Q: What are the starting molecules?

A: The target is a DUF4286 domain-containing protein from Legionella: MVVYEVNLSIDNEIYRDYKDWLDEHILEMLKFPGFLNATVMHQSIDGDSSDNQKHLTVQYQLESAEDLQNYFEEHAPKMRGDGMNRFKGRFTATRRTFEVEAVITAVNEYVNRV

The binder is an antibody Fv: VH: DVQLQESGPSLVKPSQTLSLTCSVTGDSVAYGSWSWIRKFPGNRLEYMGYVWYDGSTYYNPSLKSRISITRDTSKNQYYLDLNSVTTEDTATYYCANYRLSYWGQGTLVTVSA VL: DIVLTQSPATLSVTPGNSVSLSCRASQSVNPFFHWYQQKSHESPRLLIKYISRLKSGIPSRFSGSGSGTDFTLSINSVETEDFGMYFCQQDLTDPFTFGGGTKLEIK

Predicted structure:
Amino acid sequence: MVVYEVNLSIDNEIYRDYKDWLDEHILEMLKFPGFLNATVMHQSIDGDSSDNQKHLTVQYQLESAEDLQNYFEEHAPKMRGDGMNRFKGRFTATRRTFEVEAVITAVNEYVNRV
Amino acid sequence: DVQLQESGPSLVKPSQTLSLTCSVTGDSVAYGSWSWIRKFPGNRLEYMGYVWYDGSTYYNPSLKSRISITRDTSKNQYYLDLNSVTTEDTATYYCANYRLSYWGQGTLVTVSA
Amino acid sequence: DIVLTQSPATLSVTPGNSVSLSCRASQSVNPFFHWYQQKSHESPRLLIKYISRLKSGIPSRFSGSGSGTDFTLSINSVETEDFGMYFCQQDLTDPFTFGGGTKLEIK
């Protein structure tokens, strides 16, 4: 299992339009082979007046590194280009990839009952 | 406010090319993807294809040898060409955005000798 | 192609009563499933996207449910403006496909 992470910094003035586009873009991403789900997170102290931006992270979970590599080769230029073309550099994106080494779960009586 | 409007001939003869224009206001055909759909007599809907912002296309395999979808970003329009039409191509033709959340009013095209 | 089968083909209802329209997909389309309304001489109108998300401006008497292959459009207390055709649609795979439609008519 692998994770593809996209870290977004989005100008406040376009955030609402960007988020509307992003929600549908994520659903399109999830159509590609091996994409399992997406977790959308905002930075807990996001919106402080210091940088005039909103900060989001999207983490896609995939079945395999091969599936992610196929996405990069077959689809990524078009998917990335769509956002760049529509928003004309009013956002920035940085990307990381991870291979999941382990998932370690807390164990206690109350968690197991739920 | 996004609006789409079809224009073109209402009557086309068999074996000719059906050519339609979609004019878009309130959004730009330079972004996203733009679709053509048709509704046959008897209320059957068929998705025909789309054109992407970069000019690349998808065509329904049932139409692939006959269909062409193009765009002109300077006019904010995109186009349908359907070659070698028959009476079975008689339908109401709609333009729509990729997600089919905004539709044109539709234009009836009759294919008749 | 993914086949969407709508039932019933026609549904007669007295205004004020509630109805449910069914659509069944030939394979799972979750969550890429949508409902449209088309009144006489109008274009299709998106009612519900992604199974249950009501489009902005659509009355709350409309709701969608289901998952996988079985989907339902419900109209609570049908109004006279609701009569017309209803289509389901999938956009999981190309080509996008539509159901054959259900005609909602006055009883």

Numbering runs sequentially along each chain. Every structure and effect here is predicted, and none comes from a binding measurement.

Q: How does the binder sit?

A: It lies against target helices. Heavy-chain CDR-H1 and CDR-H2 cover the target's Lys78, Gly81, Asp82, Asn85 and Arg86, while CDR-H3 and the light chain meet Glu24, Leu27, Glu28 and Lys31. This design is the first reference, the running best against which each candidate is judged.

Q: Heavy-chain Trp52, in CDR-H2, rests against target Lys78 and Asp82. Would you expect p.Trp52Gln to loosen the hold?

A: Yes, the predicted hold loosens greatly, and no reliable pose emerges. Glutamine probably cannot replace the broad ring surface.

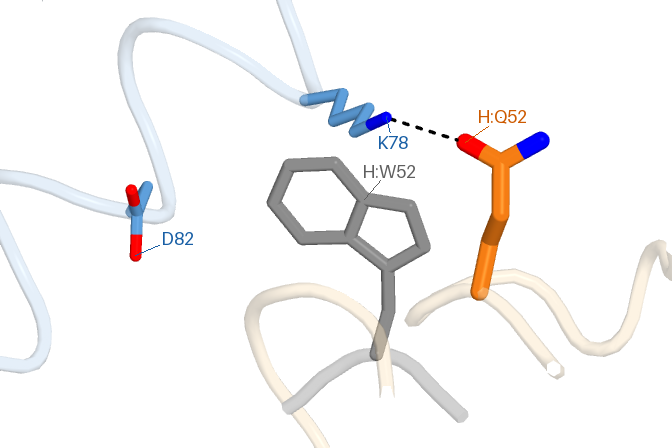
Heavy-chain p.Trp52Gln beside target Lys78 and Asp82, with the old side chain gray, the new one orange and target residues blue. Throughout, dashed lines are the polar contacts of just the one model drawn; the description keeps to bonds found in a majority of the models.

Q: Light-chain Asn30, in CDR-L1, has no lasting target contact. Does the p.Asn30Arg variant hold on more tightly?

A: Seemingly yes, in the model, and it becomes the reference. Arginine makes no lasting contact either, and heavy-chain Tyr53 leaves target Asn85, so the contacts don't explain the gain.

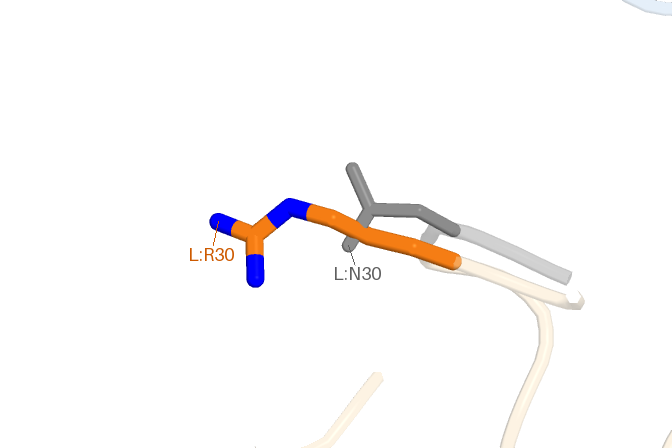
Light-chain p.Asn30Arg, with no target residue near enough to draw.

Q: In CDR-H3, Tyr98 grazes target Glu28, and Arg99 forms salt bridges with Glu24 and Glu28. Light-chain Tyr50, in CDR-L2, lies against Leu27. Does heavy-chain p.Tyr98Asp + p.Arg99Gln with light-chain p.Tyr50Lys make the association less stable?

A: Yes, it is computed to be far less stable, with no dependable pose. Losing two rings and bringing negative charge toward the glutamates could both hurt, but the effects can't be separated.

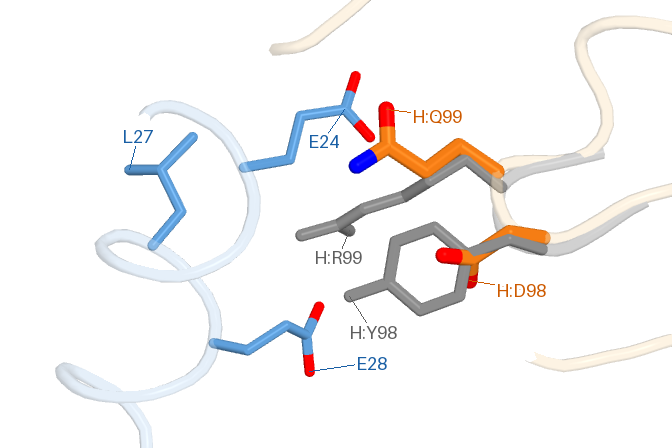
Heavy-chain p.Tyr98Asp + p.Arg99Gln, laid onto the reference pose by target Glu24, Leu27 and Glu28.

Q: Light-chain Phe32, in CDR-L1, presses on target Leu27 and Lys31. Would p.Phe32Ile make the binder better?

A: Probably not; it looks far worse, and its placement is uncertain. Isoleucine is also hydrophobic, so the ring's reach and flat shape seem to matter.

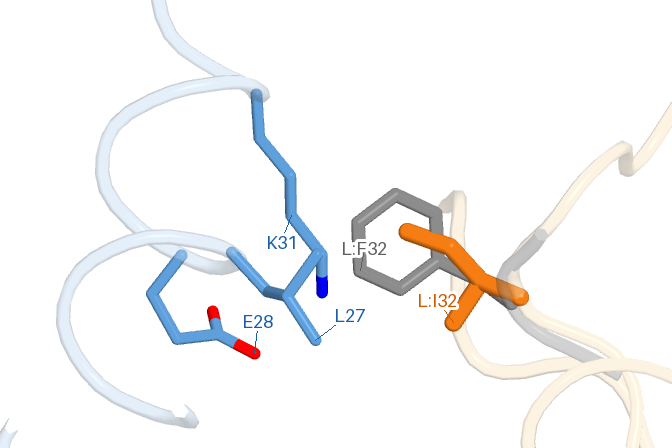
Light-chain p.Phe32Ile, laid onto the reference pose by target Leu27, Glu28 and Lys31.

Q: Heavy-chain Tyr53, in CDR-H2, covers target Lys78, Gly81 and Asp82, hydrogen-bonding to the backbone at 78 and 82. Light-chain Tyr50 touches Leu27, and Asp91, in CDR-L3, has a backbone hydrogen bond with Lys31. Does heavy-chain p.Tyr53Phe with light-chain p.Tyr50Phe + p.Asp91Tyr favour binding or disfavour it?

A: The prediction strongly disfavours it and gives no trustworthy pose. Two hydroxyls vanish and a bulky ring arrives together, so no single substitution can be blamed.

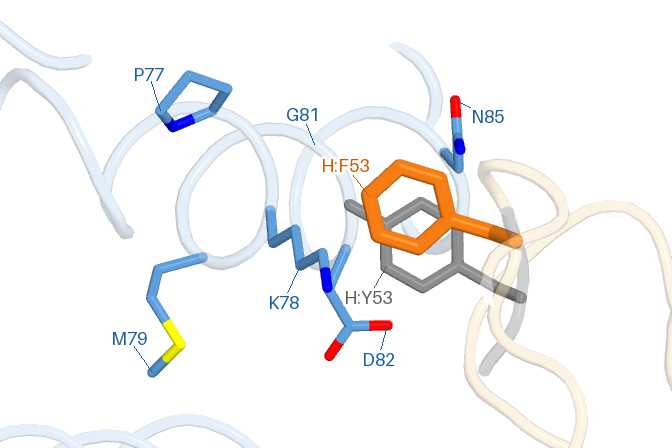
Heavy-chain p.Tyr53Phe near target Lys78, Gly81 and Asp82.

Q: Heavy-chain Gly32, in CDR-H1, has a backbone hydrogen bond with target Asp82, and light-chain Phe32 meets Leu27 and Lys31. Would you expect heavy-chain p.Gly32Ser with light-chain p.Phe32Gly to loosen the hold?

A: Yes, the modelled hold is much looser, with no settled pose. Removing the ring might suffice, given the isoleucine result; serine's share is unknown.

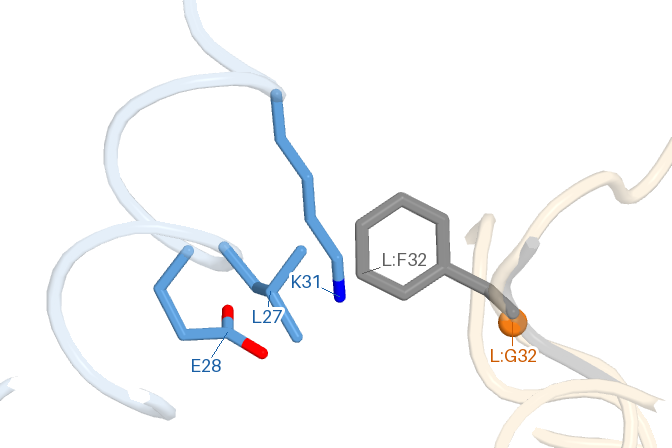
Light-chain p.Phe32Gly, laid onto the reference pose by target Leu27, Glu28 and Lys31.

Q: Heavy-chain Ser56, in CDR-H2, hydrogen-bonds to target Lys78. Does the p.Ser56Met variant hold on more tightly?

A: Seemingly not; its predicted grip loosens sharply, and the pose is unreliable. Methionine lacks the hydroxyl and may crowd the lysine.

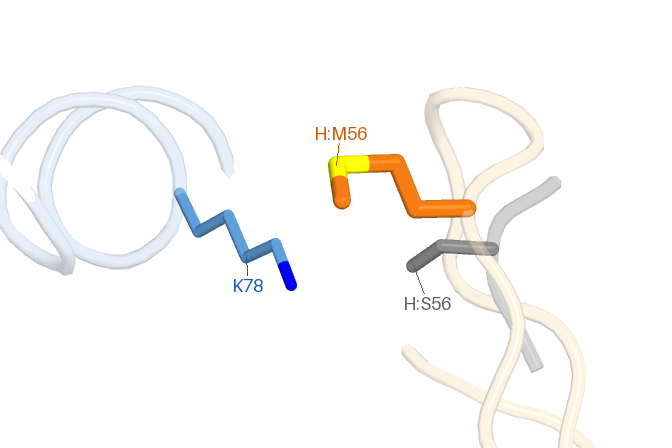
Heavy-chain p.Ser56Met beside target Lys78.

Q: Heavy-chain Tyr53 lies across target Lys78, Gly81 and Asp82. Does p.Tyr53Gln make the association less stable?

A: Yes, far less stable in the model, which finds no convincing pose. Glycine leaves a flat patch on a helix, which a ring probably covers better than a flexible amide.

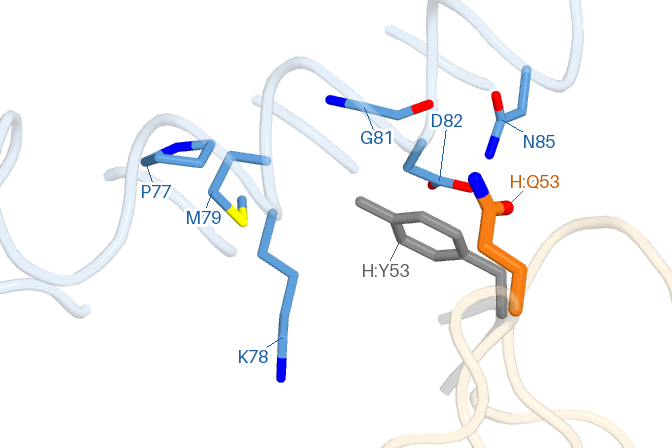
Heavy-chain p.Tyr53Gln, laid onto the reference pose by target Lys78, Gly81 and Asp82.

Q: Heavy-chain Ala30, in CDR-H1, only brushes target Asn85. Would p.Ala30Ser make the binder better?

A: Probably, yes, and it becomes the reference. Ser30 gains a backbone hydrogen bond with Asn85, which may outweigh the loss of a salt bridge between heavy-chain Asp27 and target Arg86.

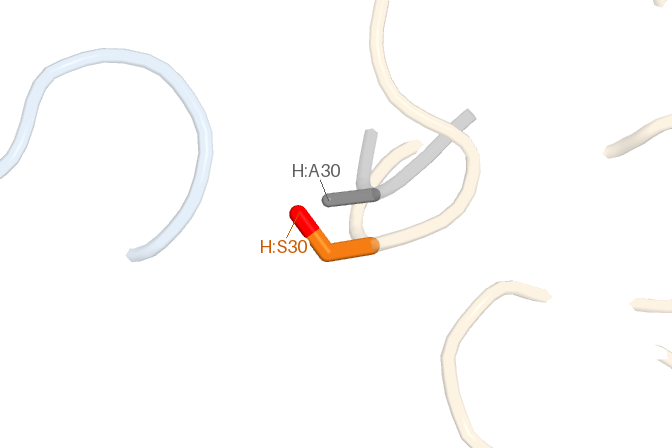
Heavy-chain p.Ala30Ser, with no target residue near enough to draw.

Q: Heavy-chain Tyr53 still offers target Lys78, Gly81 and Asp82 a ring and a hydroxyl. Does p.Tyr53Ser favour binding or disfavour it?

A: It strongly disfavours predicted binding. Serine hydrogen-bonds to Asp82 and the Asp27 salt bridge returns, but the ring's packing goes, as does heavy-chain Ser56's bond to Lys78. Polar contacts apparently cannot replace that surface.

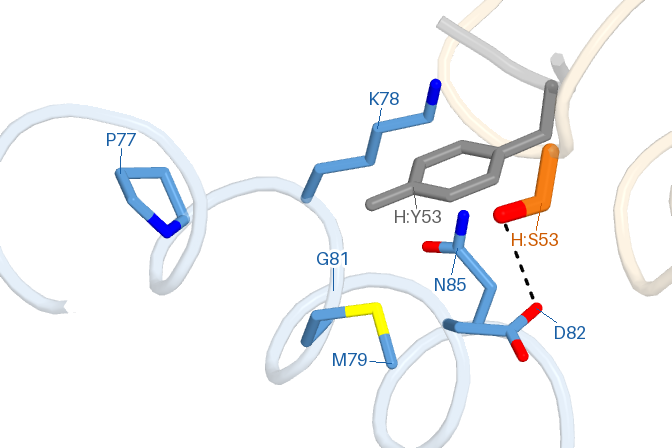
Heavy-chain p.Tyr53Ser near target Lys78, Gly81 and Asp82.

Q: Heavy-chain Tyr53 keeps those contacts, Arg99 pairs with target Glu24 and Glu28, and light-chain Asp94, in CDR-L3, has no lasting partner. Would you expect heavy-chain p.Tyr53Phe + p.Arg99His with light-chain p.Asp94Asn to loosen the hold?

A: No, the predicted hold tightens, and this becomes the reference. Phe53 keeps the packing without the hydrogen bonds, and His99 lies against both glutamates without salt bridges. Asn94 stays unengaged, while light-chain Tyr50 gains a hydrogen bond to Glu24. Credit can't be divided, but the lost bonds appear dispensable here.

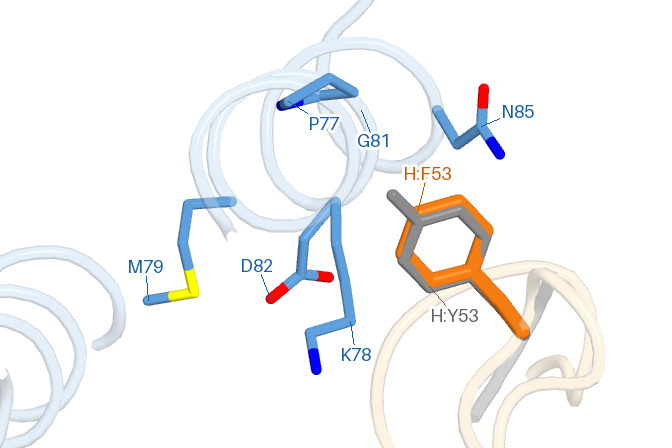
Heavy-chain p.Tyr53Phe beside target Lys78, Gly81 and Asp82.

Q: Heavy-chain Gly32 has its backbone hydrogen bond with target Asp82. Does the p.Gly32Lys variant hold on more tightly?

A: Seemingly not; the computed grip is far weaker, with no credible pose. Lysine could in principle pair with Asp82, but there is probably too little room.

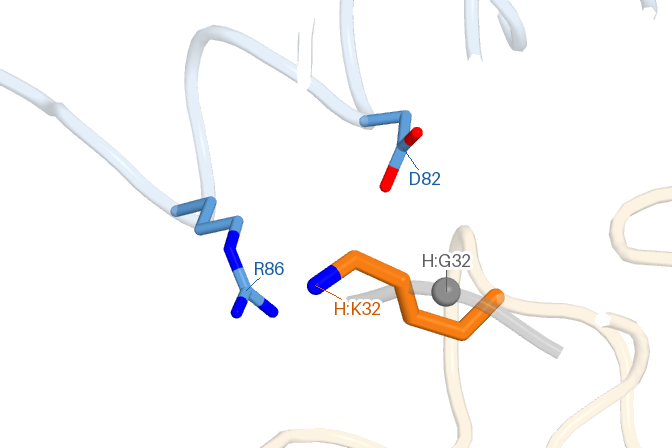
Heavy-chain p.Gly32Lys near target Asp82 and Arg86.

Q: Heavy-chain Tyr31, in CDR-H1, leans on target Asn85 and Arg86. Does p.Tyr31Leu make the association less stable?

A: Yes, predicted stability falls steeply. Leucine touches both residues, but heavy-chain Ser30 loses its bond with Asn85. An aromatic face may support this loop better.

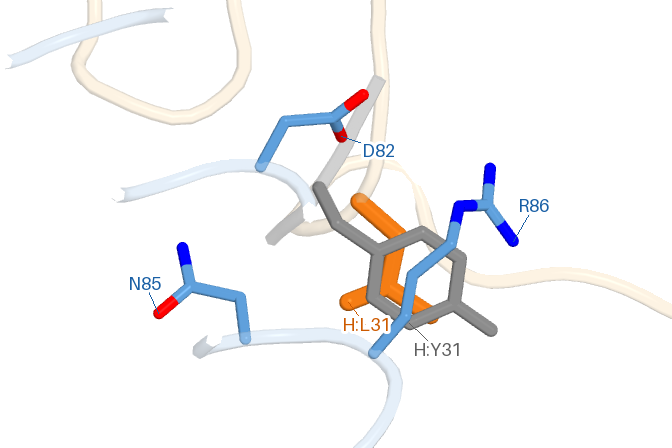
Heavy-chain p.Tyr31Leu near target Asp82, Asn85 and Arg86.

Q: Heavy-chain Asp54, in CDR-H2, skims target Lys78, and light-chain Pro31, in CDR-L1, skims Leu27. Would heavy-chain p.Asp54Glu with light-chain p.Pro31Val make the binder better?

A: Probably, yes, and both carry into the reference. The longer Glu54 settles against Lys78, Val31 remains marginal, and light-chain Arg30 now hydrogen-bonds to target Leu30's backbone. Extra reach or a freer loop could be responsible.

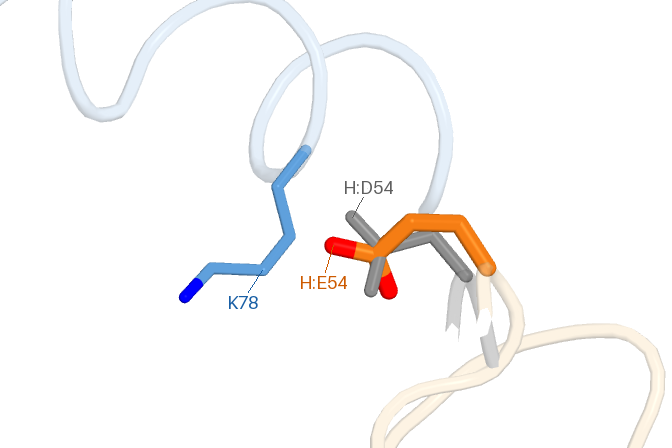
Heavy-chain p.Asp54Glu beside target Lys78.

Q: Heavy-chain Tyr31 still meets target Asn85 and Arg86. Does p.Tyr31Trp favour binding or disfavour it?

A: Neither, the prediction suggests, so tyrosine stays. Tryptophan covers the same residues, consistent with an aromatic preference that gains nothing from extra size.

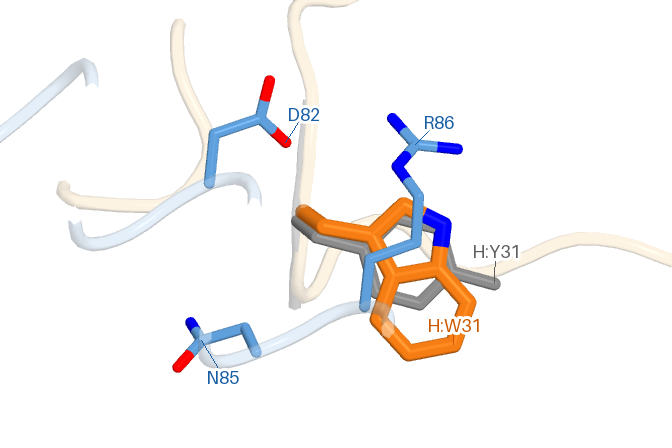
Heavy-chain p.Tyr31Trp near target Asp82, Asn85 and Arg86.

Q: Heavy-chain Phe53 covers target Lys78, Gly81 and Asp82, Ser56 now only grazes Lys78, and light-chain Arg30 bonds to Leu30's backbone. Would you expect heavy-chain p.Phe53Tyr + p.Ser56Gly with light-chain p.Arg30Lys to loosen the hold?

A: Yes, the modelled hold loosens, so the reference stands. Tyr53 regains its hydrogen bonds, and salt bridges join heavy-chain Asp27 to Arg86 and light-chain Asp91 to Lys31. However, Gly56 and heavy-chain Glu54 lose Lys78, and Lys30 loses the bond to Leu30. Those losses may dominate, though no substitution is isolated.

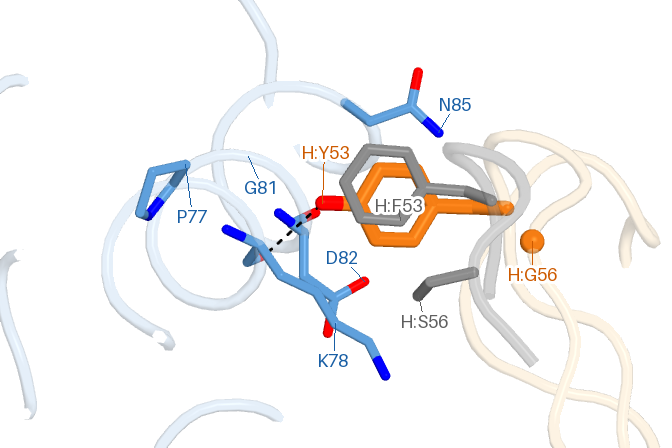
Heavy-chain p.Phe53Tyr + p.Ser56Gly near target Lys78, Gly81, Asp82 and Asn85.

Q: Which design comes out best?

A: The one carrying heavy-chain p.Ala30Ser + p.Tyr53Phe + p.Asp54Glu + p.Arg99His and light-chain p.Asn30Arg + p.Pro31Val + p.Asp94Asn. It is predicted to be far better than the start, with a confidently modelled interface: VH: DVQLQESGPSLVKPSQTLSLTCSVTGDSVSYGSWSWIRKFPGNRLEYMGYVWFEGSTYYNPSLKSRISITRDTSKNQYYLDLNSVTTEDTATYYCANYHLSYWGQGTLVTVSA VL: DIVLTQSPATLSVTPGNSVSLSCRASQSVRVFFHWYQQKSHESPRLLIKYISRLKSGIPSRFSGSGSGTDFTLSINSVETEDFGMYFCQQDLTNPFTFGGGTKLEIK

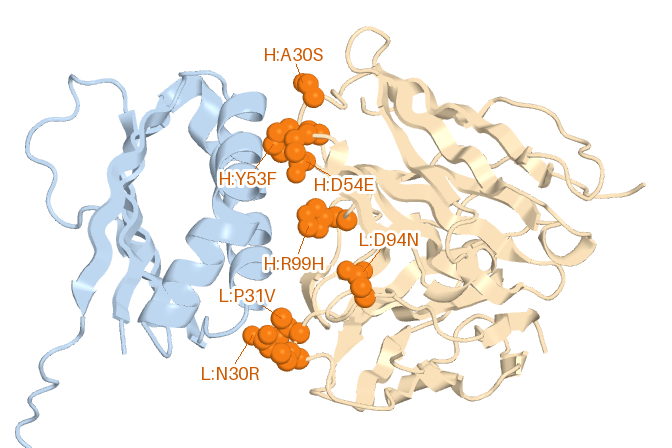
The final complex, with the target pale blue, the binder pale orange and side chains that differ from the start as orange spheres.

Q: What does this target want from a binder?

A: The predictions favour aromatic rings against its helices: heavy-chain Trp52 on Lys78, Phe53 over Gly81, tyrosine or tryptophan at 31 on Asn85 and Arg86, and light-chain Phe32 on Leu27 and Lys31. They also favour heavy-chain Ser30 by Asn85, small residues at heavy-chain 32 and 56, and light-chain Arg30.

With less individual evidence, the best design has heavy-chain Glu54 meeting Lys78, while heavy-chain Tyr98 and His99 and light-chain Lys49 and Tyr50 engage the target's Glu24 and Glu28 patch.

The predictions argue against replacing the key rings with aliphatic or polar side chains, putting long residues at heavy-chain 32 or 56, or assuming that more salt bridges mean a better binder.